# Fitting a minibinder to a DUF3168 domain protein

How can a small helical protein cover a surface where oily rings sit among charged and polar groups? This site on a DUF3168 domain-containing protein from an Oscillospiraceae bacterium poses that problem across its strands and loops. Burying a ring is generally favorable, but a polar group stripped of water needs a new partner.

Target sequence: MVNDIIQGISAAAATVKNVAFYDSEAEQEFNPPCFFVQPLELDTVPQIMGQEMRMQPFDLQYFPANDEGRNSLYDLAEQLVPILRVLTLQSGQKIRGSNIKYAVQNGNLHLFVNYNVILRPSEETPQMMENLTQDQEVKE

Starting binder, 66 residues: HEALDPETTELVIRSEARLLRSRHSPEMKRYLVRQARKDPAFAASLARRLGGRLVVAPDGEVYLVQ

This is the structural model for those sequences.
């Protein structure tokens, strides 16, 4: 569920930049360059009409090496966006990311993306590629 | 295109505040505090979100309160 998505994000990040990857429990190491991913809390819980799903935001952060500048970070984000828009989970299932945004703050990249998270499994295991978020992002 | 829109800025603040509240490595927290020091307006926003667990001193120094 959330952990499956974090694993998928880890695999996606590795295809673009092979550096250390930490999730929300990284206690002992912080050695840039590295990625860090965490789920975010919502200020309001989105209501998905009669569904056992919710949109879960994530922040994928990249902490650069000293010789990497803002343009390098924007290039990295642009490479990650299409991969995160159609994320491949460890199971091989593909899920769609939505509301993708990125920003550079104080020299670090933040990349935000939402994925649907199943709150309660039904009798059938739903396929992630059939989630109720639309299969298209508005053309940029 | 250096300016962030307000929604994205709020996401960044919420994300970094969550990291600073968590049990993540002391090195990561020191790094985030050091980076916030370079941007007083951002540091002030972080401090408001952390409810006194981050202090922006009058001289611009920024540190976590344990």
């Amino acid at each position: 569920m959330v952990n499956d998505i974090i694993q998928g994000i880890s695999a996606a990040a590795a295809t673009v930049k092979n550096v250390a990857f930490y999730d929300s429990e990284a206690e002992q190491e912080f050695n840039p360059p590295c990625f860090f991913v965490q789920p975010l809390e919502l200020d309001t819980v989105p209501q998905i009409m009669g569904q056992e799903m919710r949109m879960q935001p994530f922040d994928l952060q990249y902490f650069p090496a000293n010789d990497e500048g803002r343009n390098s970070l924007y290039d990295l984000a642009e490479q990650l966006v299409p991969i995160l828009r159609v994320l491949t989970l460890q199971s091989g299932q593909k899920i769609r990311g939505s509301n993708i945004k990125y920003a550079v703050q104080n020299g670090n990249l933040h990349l935000f993306v939402n994925y649907n998270v199943i709150l309660r499994p039904s009798e059938e295991t739903p396929q992630m590629m059939e989630n109720l978020t639309q299969d298209q992002e508005v053309k940029e | 295109h250096e300016a962030l829109d307000p929604e994205t800025t709020e996401l960044v603040i919420r994300s970094e505040a969550r990291l600073l509240r968590s049990r993540h490595s002391p090195e990561m927290k020191r790094y985030l505090v050091r980076q916030a020091r370079k941007d007083p307006a951002f540091a002030a926003s972080l401090a408001r979100r952390l409810g006194g667990r981050l202090v922006v001193a009058p001289d611009g120094e920024v540190y976590l309160v344990q």

All structures and changes in binding here come from computation, not from experiment. Each variant is built from and compared with the incumbent, the best design so far. Replacements are always in the binder.

## Leucine 4 to isoleucine, serine 25 to aspartate

Q: What follows from reshaping one loop residue and giving another a charge?

A: Binding is expected to stay about the same, so the starting design remains the incumbent. Ile4 rests on target Ala103 as leucine does. Asp25 turns a glancing contact with target Phe30 into packing and a hydrogen bond to its backbone, without evident benefit.

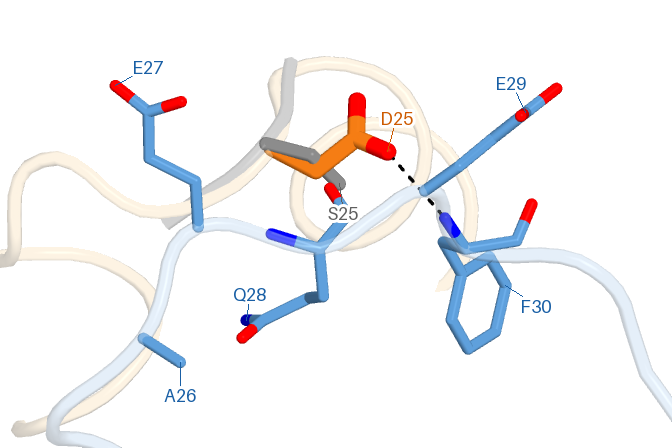
Serine 25 (gray) to aspartate (orange), with target residues Ala26 through Phe30 in blue. Dashes in these pictures mark polar contacts in a single prediction; the text follows the consensus of the predictions, so the two can differ.

## Glutamate 27 to lysine, alanine 43 to glutamate

Q: What about reversing a charge in helix 2 and adding one in helix 3?

A: The pair is expected to help, and this variant becomes the incumbent. Lys27 keeps glutamate's packing against target Phe30 and adds hydrogen bonds to that residue's backbone and to target Asn31. Those bonds may explain the gain, although Glu43, with no lasting target contact, could contribute indirectly.

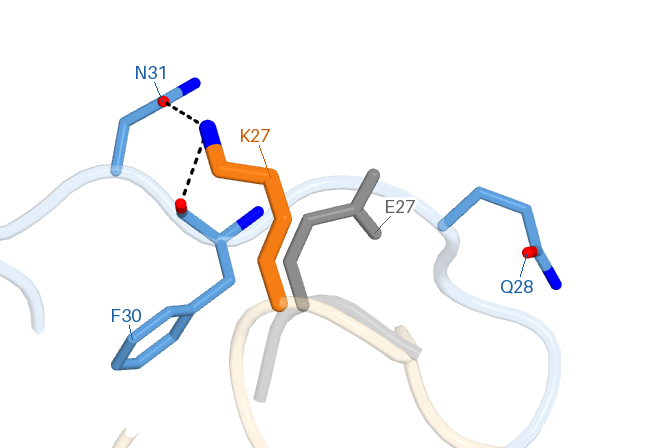
Glutamate 27 to lysine, near target Gln28, Phe30 and Asn31.

## Glutamate 7 to asparagine, serine 15 to threonine

Q: How does helix 1 take two polar replacements?

A: They are expected to hurt badly, and the binder cannot be placed reliably. In the incumbent, Glu7 forms a salt bridge with target Lys101, while Ser15 hydrogen-bonds to target Gln38 and Asp59. The lost charge, crowding by threonine's methyl group, or both may be responsible.

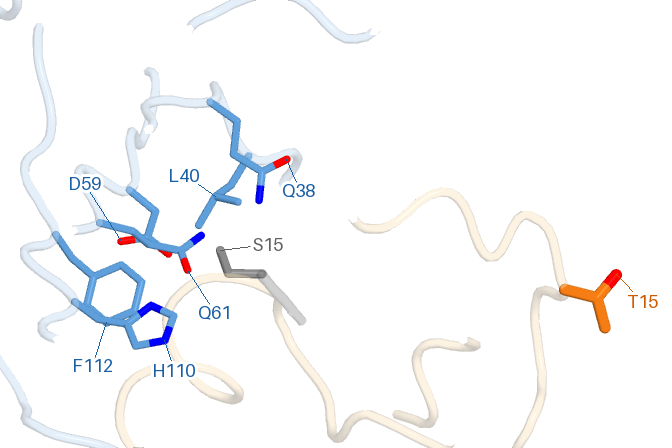
Serine 15 to threonine, overlaid on the incumbent's pose near target Gln38 and Asp59.

## Glutamate 16 to arginine, serine 22 to threonine, tyrosine 31 to arginine

Q: What do two arginines and a loop threonine bring?

A: This combination is expected to hurt severely, leaving no trustworthy pose. The incumbent's Glu16 hydrogen-bonds to target His110, and its Tyr31 lies against target Phe30 and Phe63. Arginine plausibly substitutes poorly for the acid or the ring. Binder Ser22 has no stable contact to lose.

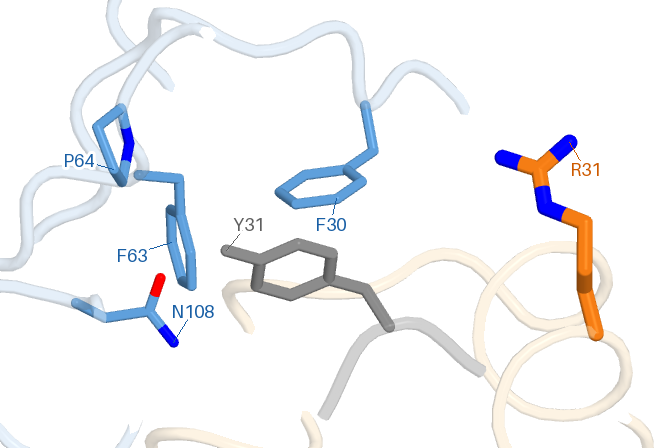
Tyrosine 31 to arginine, overlaid on the incumbent's pose near target Phe30, Phe63 and Asn108.

## Arginine 18 to glycine, alanine 36 to serine

Q: What happens when one side chain disappears and another gains a hydroxyl?

A: Together they are expected to hurt. Arg18 hydrogen-bonds to target Gln38 and the backbone of target Pro39; glycine loses both bonds and may loosen the helix. Binder position 36 only grazes target Asn106 either way.

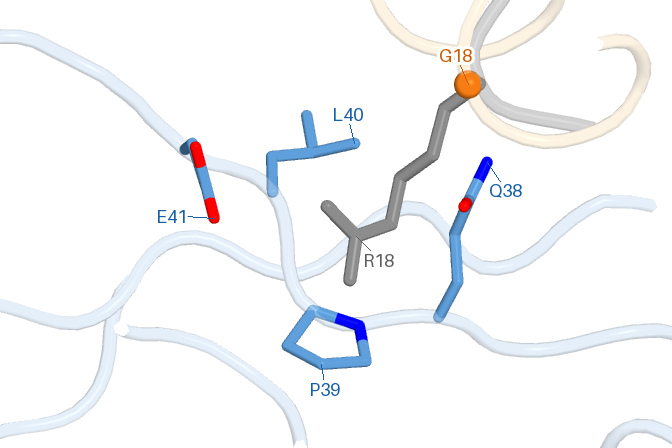
Arginine 18 to glycine, beside target Gln38 through Glu41.

## Leucine 4 to proline, threonine 8 to isoleucine, methionine 28 to leucine

Q: How do three new nonpolar side chains fare?

A: They are expected to help, and all three pass into the new incumbent. Pro4 keeps the contact with target Ala103 and adds Gln105. Ile8 packs against target Lys101, which threonine only brushes, and Leu28 reaches target Phe63 as well as Phe30 and Phe36.

Binder Thr9 and Glu16 gain hydrogen bonds to target Gln105 and Asn106, respectively, while binder Tyr31 and Gln35 lose bonds. Closer packing is a plausible cause, but no single replacement can claim it.

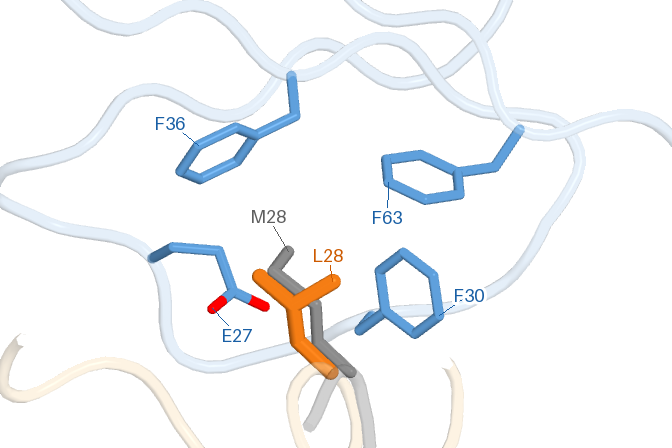
Methionine 28 to leucine, among target Phe30, Phe36 and Phe63.

## Lysine 27 to tyrosine, leucine 28 to phenylalanine, leucine 32 to methionine

Q: Do two rings and a methionine suit the target's aromatic patch?

A: The trio is expected to hurt greatly. Tyr27 lies against target Glu29, giving up lysine's bonds to target Phe30 and Asn31. Phe28 touches the same rings as leucine, while Met32 keeps target Phe63 but loses a backbone hydrogen bond to target Asn106.

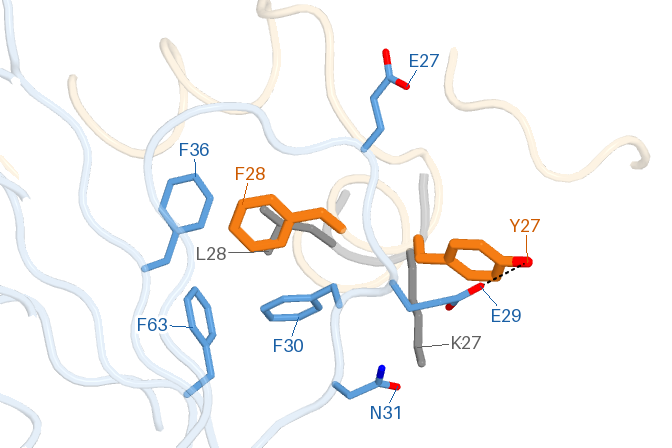
Leucine 28 to phenylalanine and lysine 27 to tyrosine, near target Glu29, Phe30, Phe36 and Phe63.

## Glutamate 2 to aspartate, valine 33 to alanine

Q: Does shortening two residues with no lasting target contact matter?

A: It is expected to hurt. Asp2 merely skims target Tyr74 and Ala33 stays out of contact, so their own contacts explain little. Binder Pro4 and Thr9 lose interactions with target Gln105, suggesting an indirect shift.

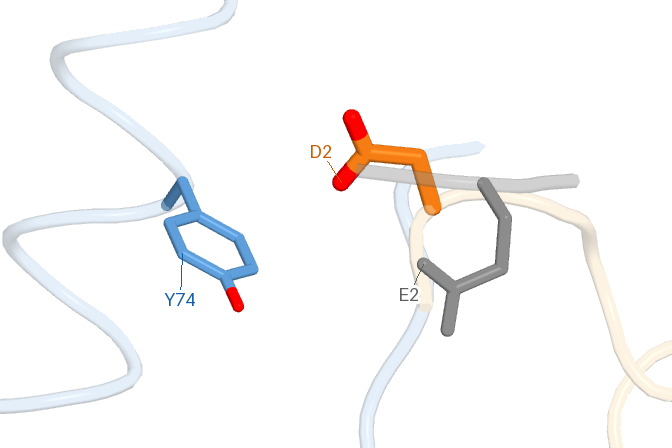
Glutamate 2 to aspartate, beside target Tyr74.

## Arginine 18 to histidine, leucine 32 to threonine, alanine 36 to glutamine

Q: What comes of these polar replacements across two helices?

A: They are expected to hurt considerably. His18 loses arginine's bond to the backbone of target Pro39, perhaps for lack of reach. Thr32 gives up leucine's packing against target Phe63, and binder positions 32 and 36 both lose backbone hydrogen bonds to target Asn106.

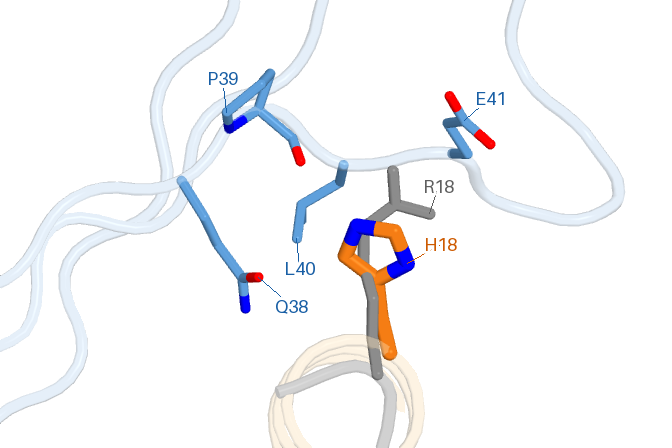
Arginine 18 to histidine, beside target Gln38 and Pro39.

## Glutamate 16 to histidine, lysine 27 to serine

Q: Can other hydrogen-bonding groups stand in for two charged ones?

A: Here the exchange is expected to hurt badly. Glu16 bonds to target Asn106, Asn108 and His110, whereas His16 keeps only His110. Ser27 retains the bond to target Phe30's backbone and trades target Asn31 for Glu29, but loses lysine's packing.

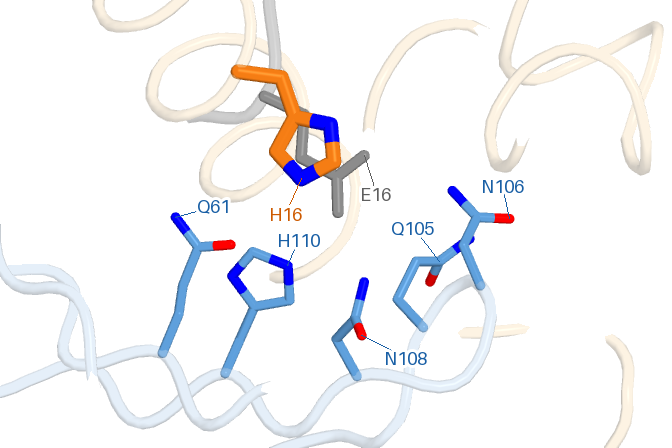
Glutamate 16 to histidine, near target Asn106, Asn108 and His110.

## Lysine 27 to phenylalanine, phenylalanine 42 to valine

Q: What if helix 2 gains a ring and helix 3 gives one up?

A: Predicted binding is hurt sharply. Phe27 hardly meets target Phe30, and its side chain cannot make lysine's hydrogen bonds. Val42 rests on target Gln105, whereas the original ring lies against target Asn106.

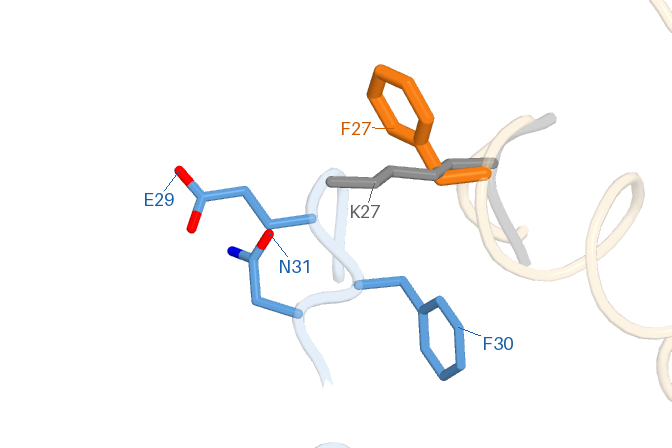
Lysine 27 to phenylalanine, near target Glu29, Phe30 and Asn31.

## Glutamate 16 to phenylalanine, serine 25 to alanine

Q: How does making two polar positions nonpolar play out?

A: It is expected to hurt a great deal. Phe16 holds no steady contact where glutamate links target Asn106, Asn108 and His110. Ala25 loses only faint contacts, so the broken polar network seems the likelier cause.

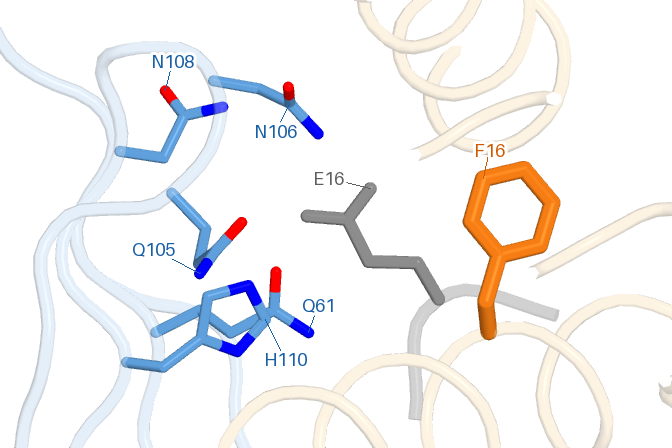
Glutamate 16 to phenylalanine, near target Asn106, Asn108 and His110.

## Proline 4 to leucine, isoleucine 8 to tyrosine, glutamine 35 to leucine

Q: What results from restoring Leu4 alongside a tyrosine and another leucine?

A: The set is expected to hurt. Tyr8 extends its packing from target Lys101 to Tyr102 and Ala103, and Leu35 keeps target Asn106. However, Leu4 only brushes proline's partners, and binder Arg14 loses its salt bridge with target Asp43. Such losses may outweigh the added packing.

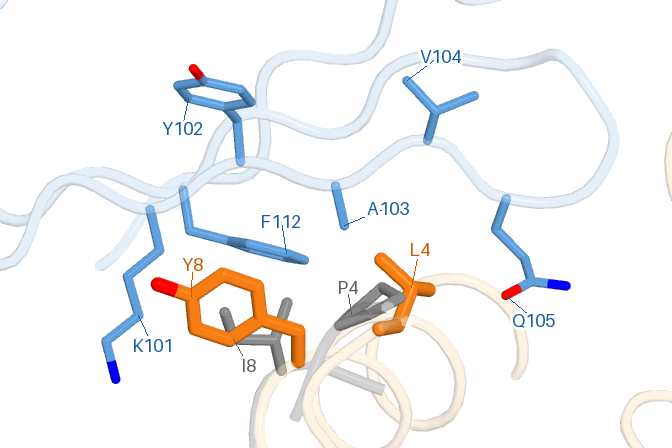
Isoleucine 8 to tyrosine and proline 4 to leucine, along target Lys101 through Gln105.

## Arginine 23 to lysine, lysine 27 to glutamate

Q: What happens when Glu27 returns, with a lysine in the preceding loop?

A: Little change is expected, and the incumbent stays. Lys23 just grazes the target. Binder Glu27 loses lysine's hydrogen bonds but still lies against target Phe30. This weakens the case for those bonds: packing by a long, flexible side chain may matter more than the sign of its charge.

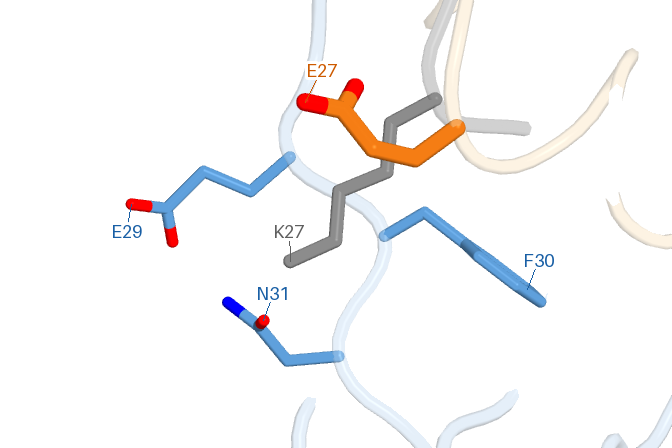
Lysine 27 to glutamate, near target Glu29, Phe30 and Asn31.

## Isoleucine 8 to tryptophan, phenylalanine 42 to tyrosine

Q: How does the interface respond to two larger side chains?

A: They are expected to hurt substantially. Trp8 loses isoleucine's packing against target Lys101 and only skims target Tyr102 and Ala103. Tyr42 shifts from target Asn106 to Gln105. Binder Pro4 and Thr9 also lose contacts, possibly displaced by the added bulk.

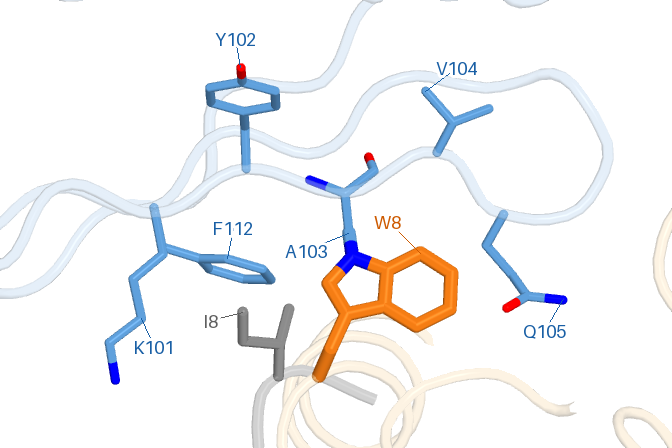
Isoleucine 8 to tryptophan, near target Lys101, Tyr102 and Ala103.

## Histidine 1 to asparagine, leucine 11 to arginine, histidine 24 to methionine

Q: What about exchanging two histidines while adding a charge to helix 1?

A: These replacements are expected to hurt severely, and no dependable pose emerges. In the incumbent, His1 touches target Tyr74, Leu11 covers target Phe112, and His24 meets target Phe36 and bonds to the backbone of target Ser24. Burying arginine's charge could be costly, though any of the three may contribute.

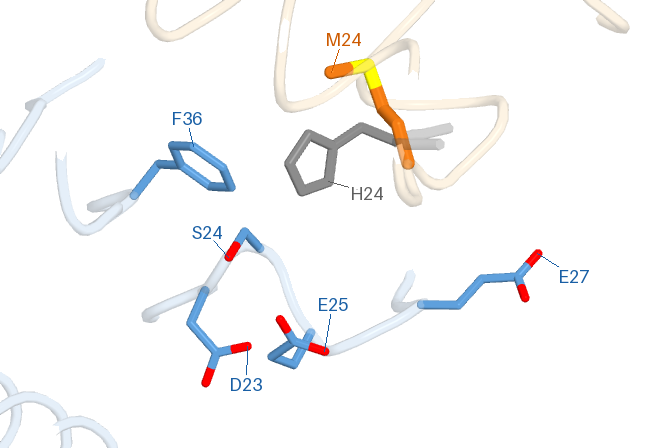
Histidine 24 to methionine, overlaid on the incumbent's pose near target Ser24 and Phe36.

## Histidine 1 to tyrosine, leucine 32 to methionine

Q: How do a different terminal ring and an unbranched side chain compare?

A: The pair is expected to hurt. Tyr1 loses histidine's contact with target Tyr74, and Met32 loses leucine's contacts with target Phe63 and Asn106. Leucine's branched shape may seat helix 2 better.

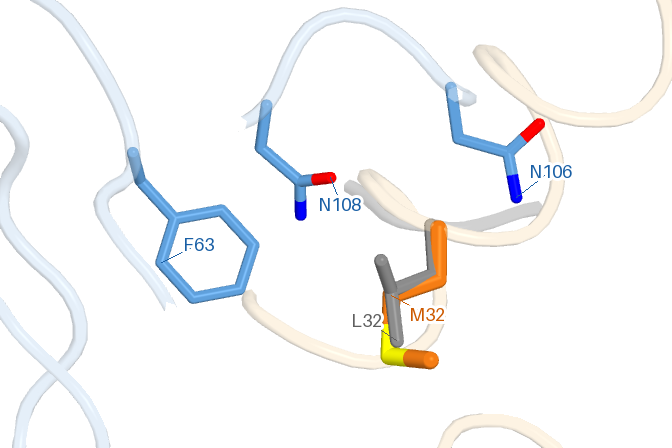
Leucine 32 to methionine, near target Phe63, Asn106 and Asn108.

## Threonine 9 to asparagine, valine 12 to glutamine, leucine 28 to asparagine

Q: What do three amides do at the interface?

A: They are expected to hurt heavily, leaving the binder's placement uncertain. The incumbent's Thr9 bonds to target Gln105, its Val12 sits against target Gln105, His110 and Phe112, and its Leu28 meets the aromatic patch. Amides at the two oily positions would probably shed water without finding adequate partners.

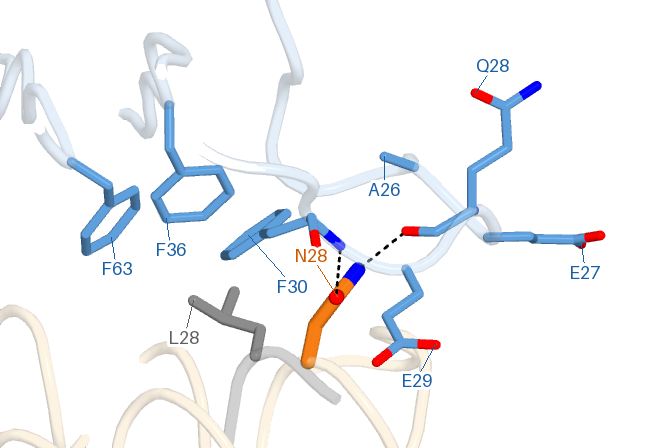
Leucine 28 to asparagine, overlaid on the incumbent's pose near target Phe30, Phe36 and Phe63.

## What this target wants from a binder

The best design carries leucine 4 to proline, threonine 8 to isoleucine, glutamate 27 to lysine, methionine 28 to leucine and alanine 43 to glutamate. It is predicted to bind better than the start, with a confidently modelled interface.

Final sequence: HEAPDPEITELVIRSEARLLRSRHSPKLKRYLVRQARKDPAFEASLARRLGGRLVVAPDGEVYLVQ

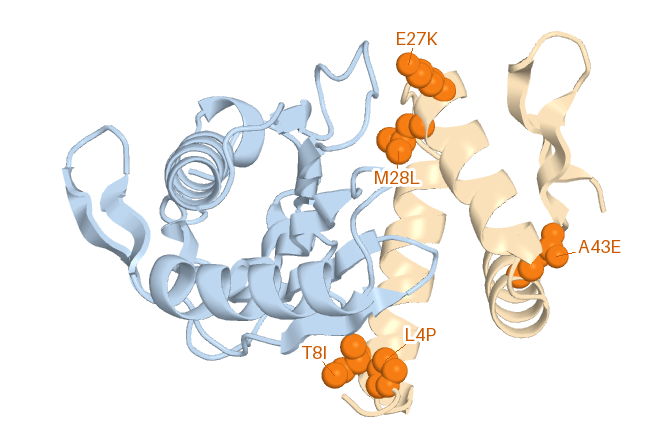
The final complex, with the target pale blue, the binder pale orange and side chains that differ from the start as orange spheres.

The predictions favor moderately sized nonpolar side chains over the target's rings: binder Leu11 and Val12 against Phe112, and binder Leu19, Leu28 and Leu32, joined by Tyr31, over the patch of Phe30, Phe36 and Phe63. They also favor binder Pro4 and Ile8 along the target strand from Lys101 to Gln105.

Where the target is polar, the favored design supplies matching partners: a small hydroxyl at Ser15 for target Gln38 and Asp59, a carboxylate at Glu16 for target Asn106, Asn108 and His110, and a long donor at Arg18 for the backbone of target Pro39. At binder position 27, either lysine or glutamate appears able to pack against target Phe30.

Because the replacements come in groups, these individual preferences remain inferences. With that caution, the predictions favor avoiding large rings at binder positions 8, 16 and 27, shorter side chains at 18, and charged or polar groups at 11, 12, 28 and 32.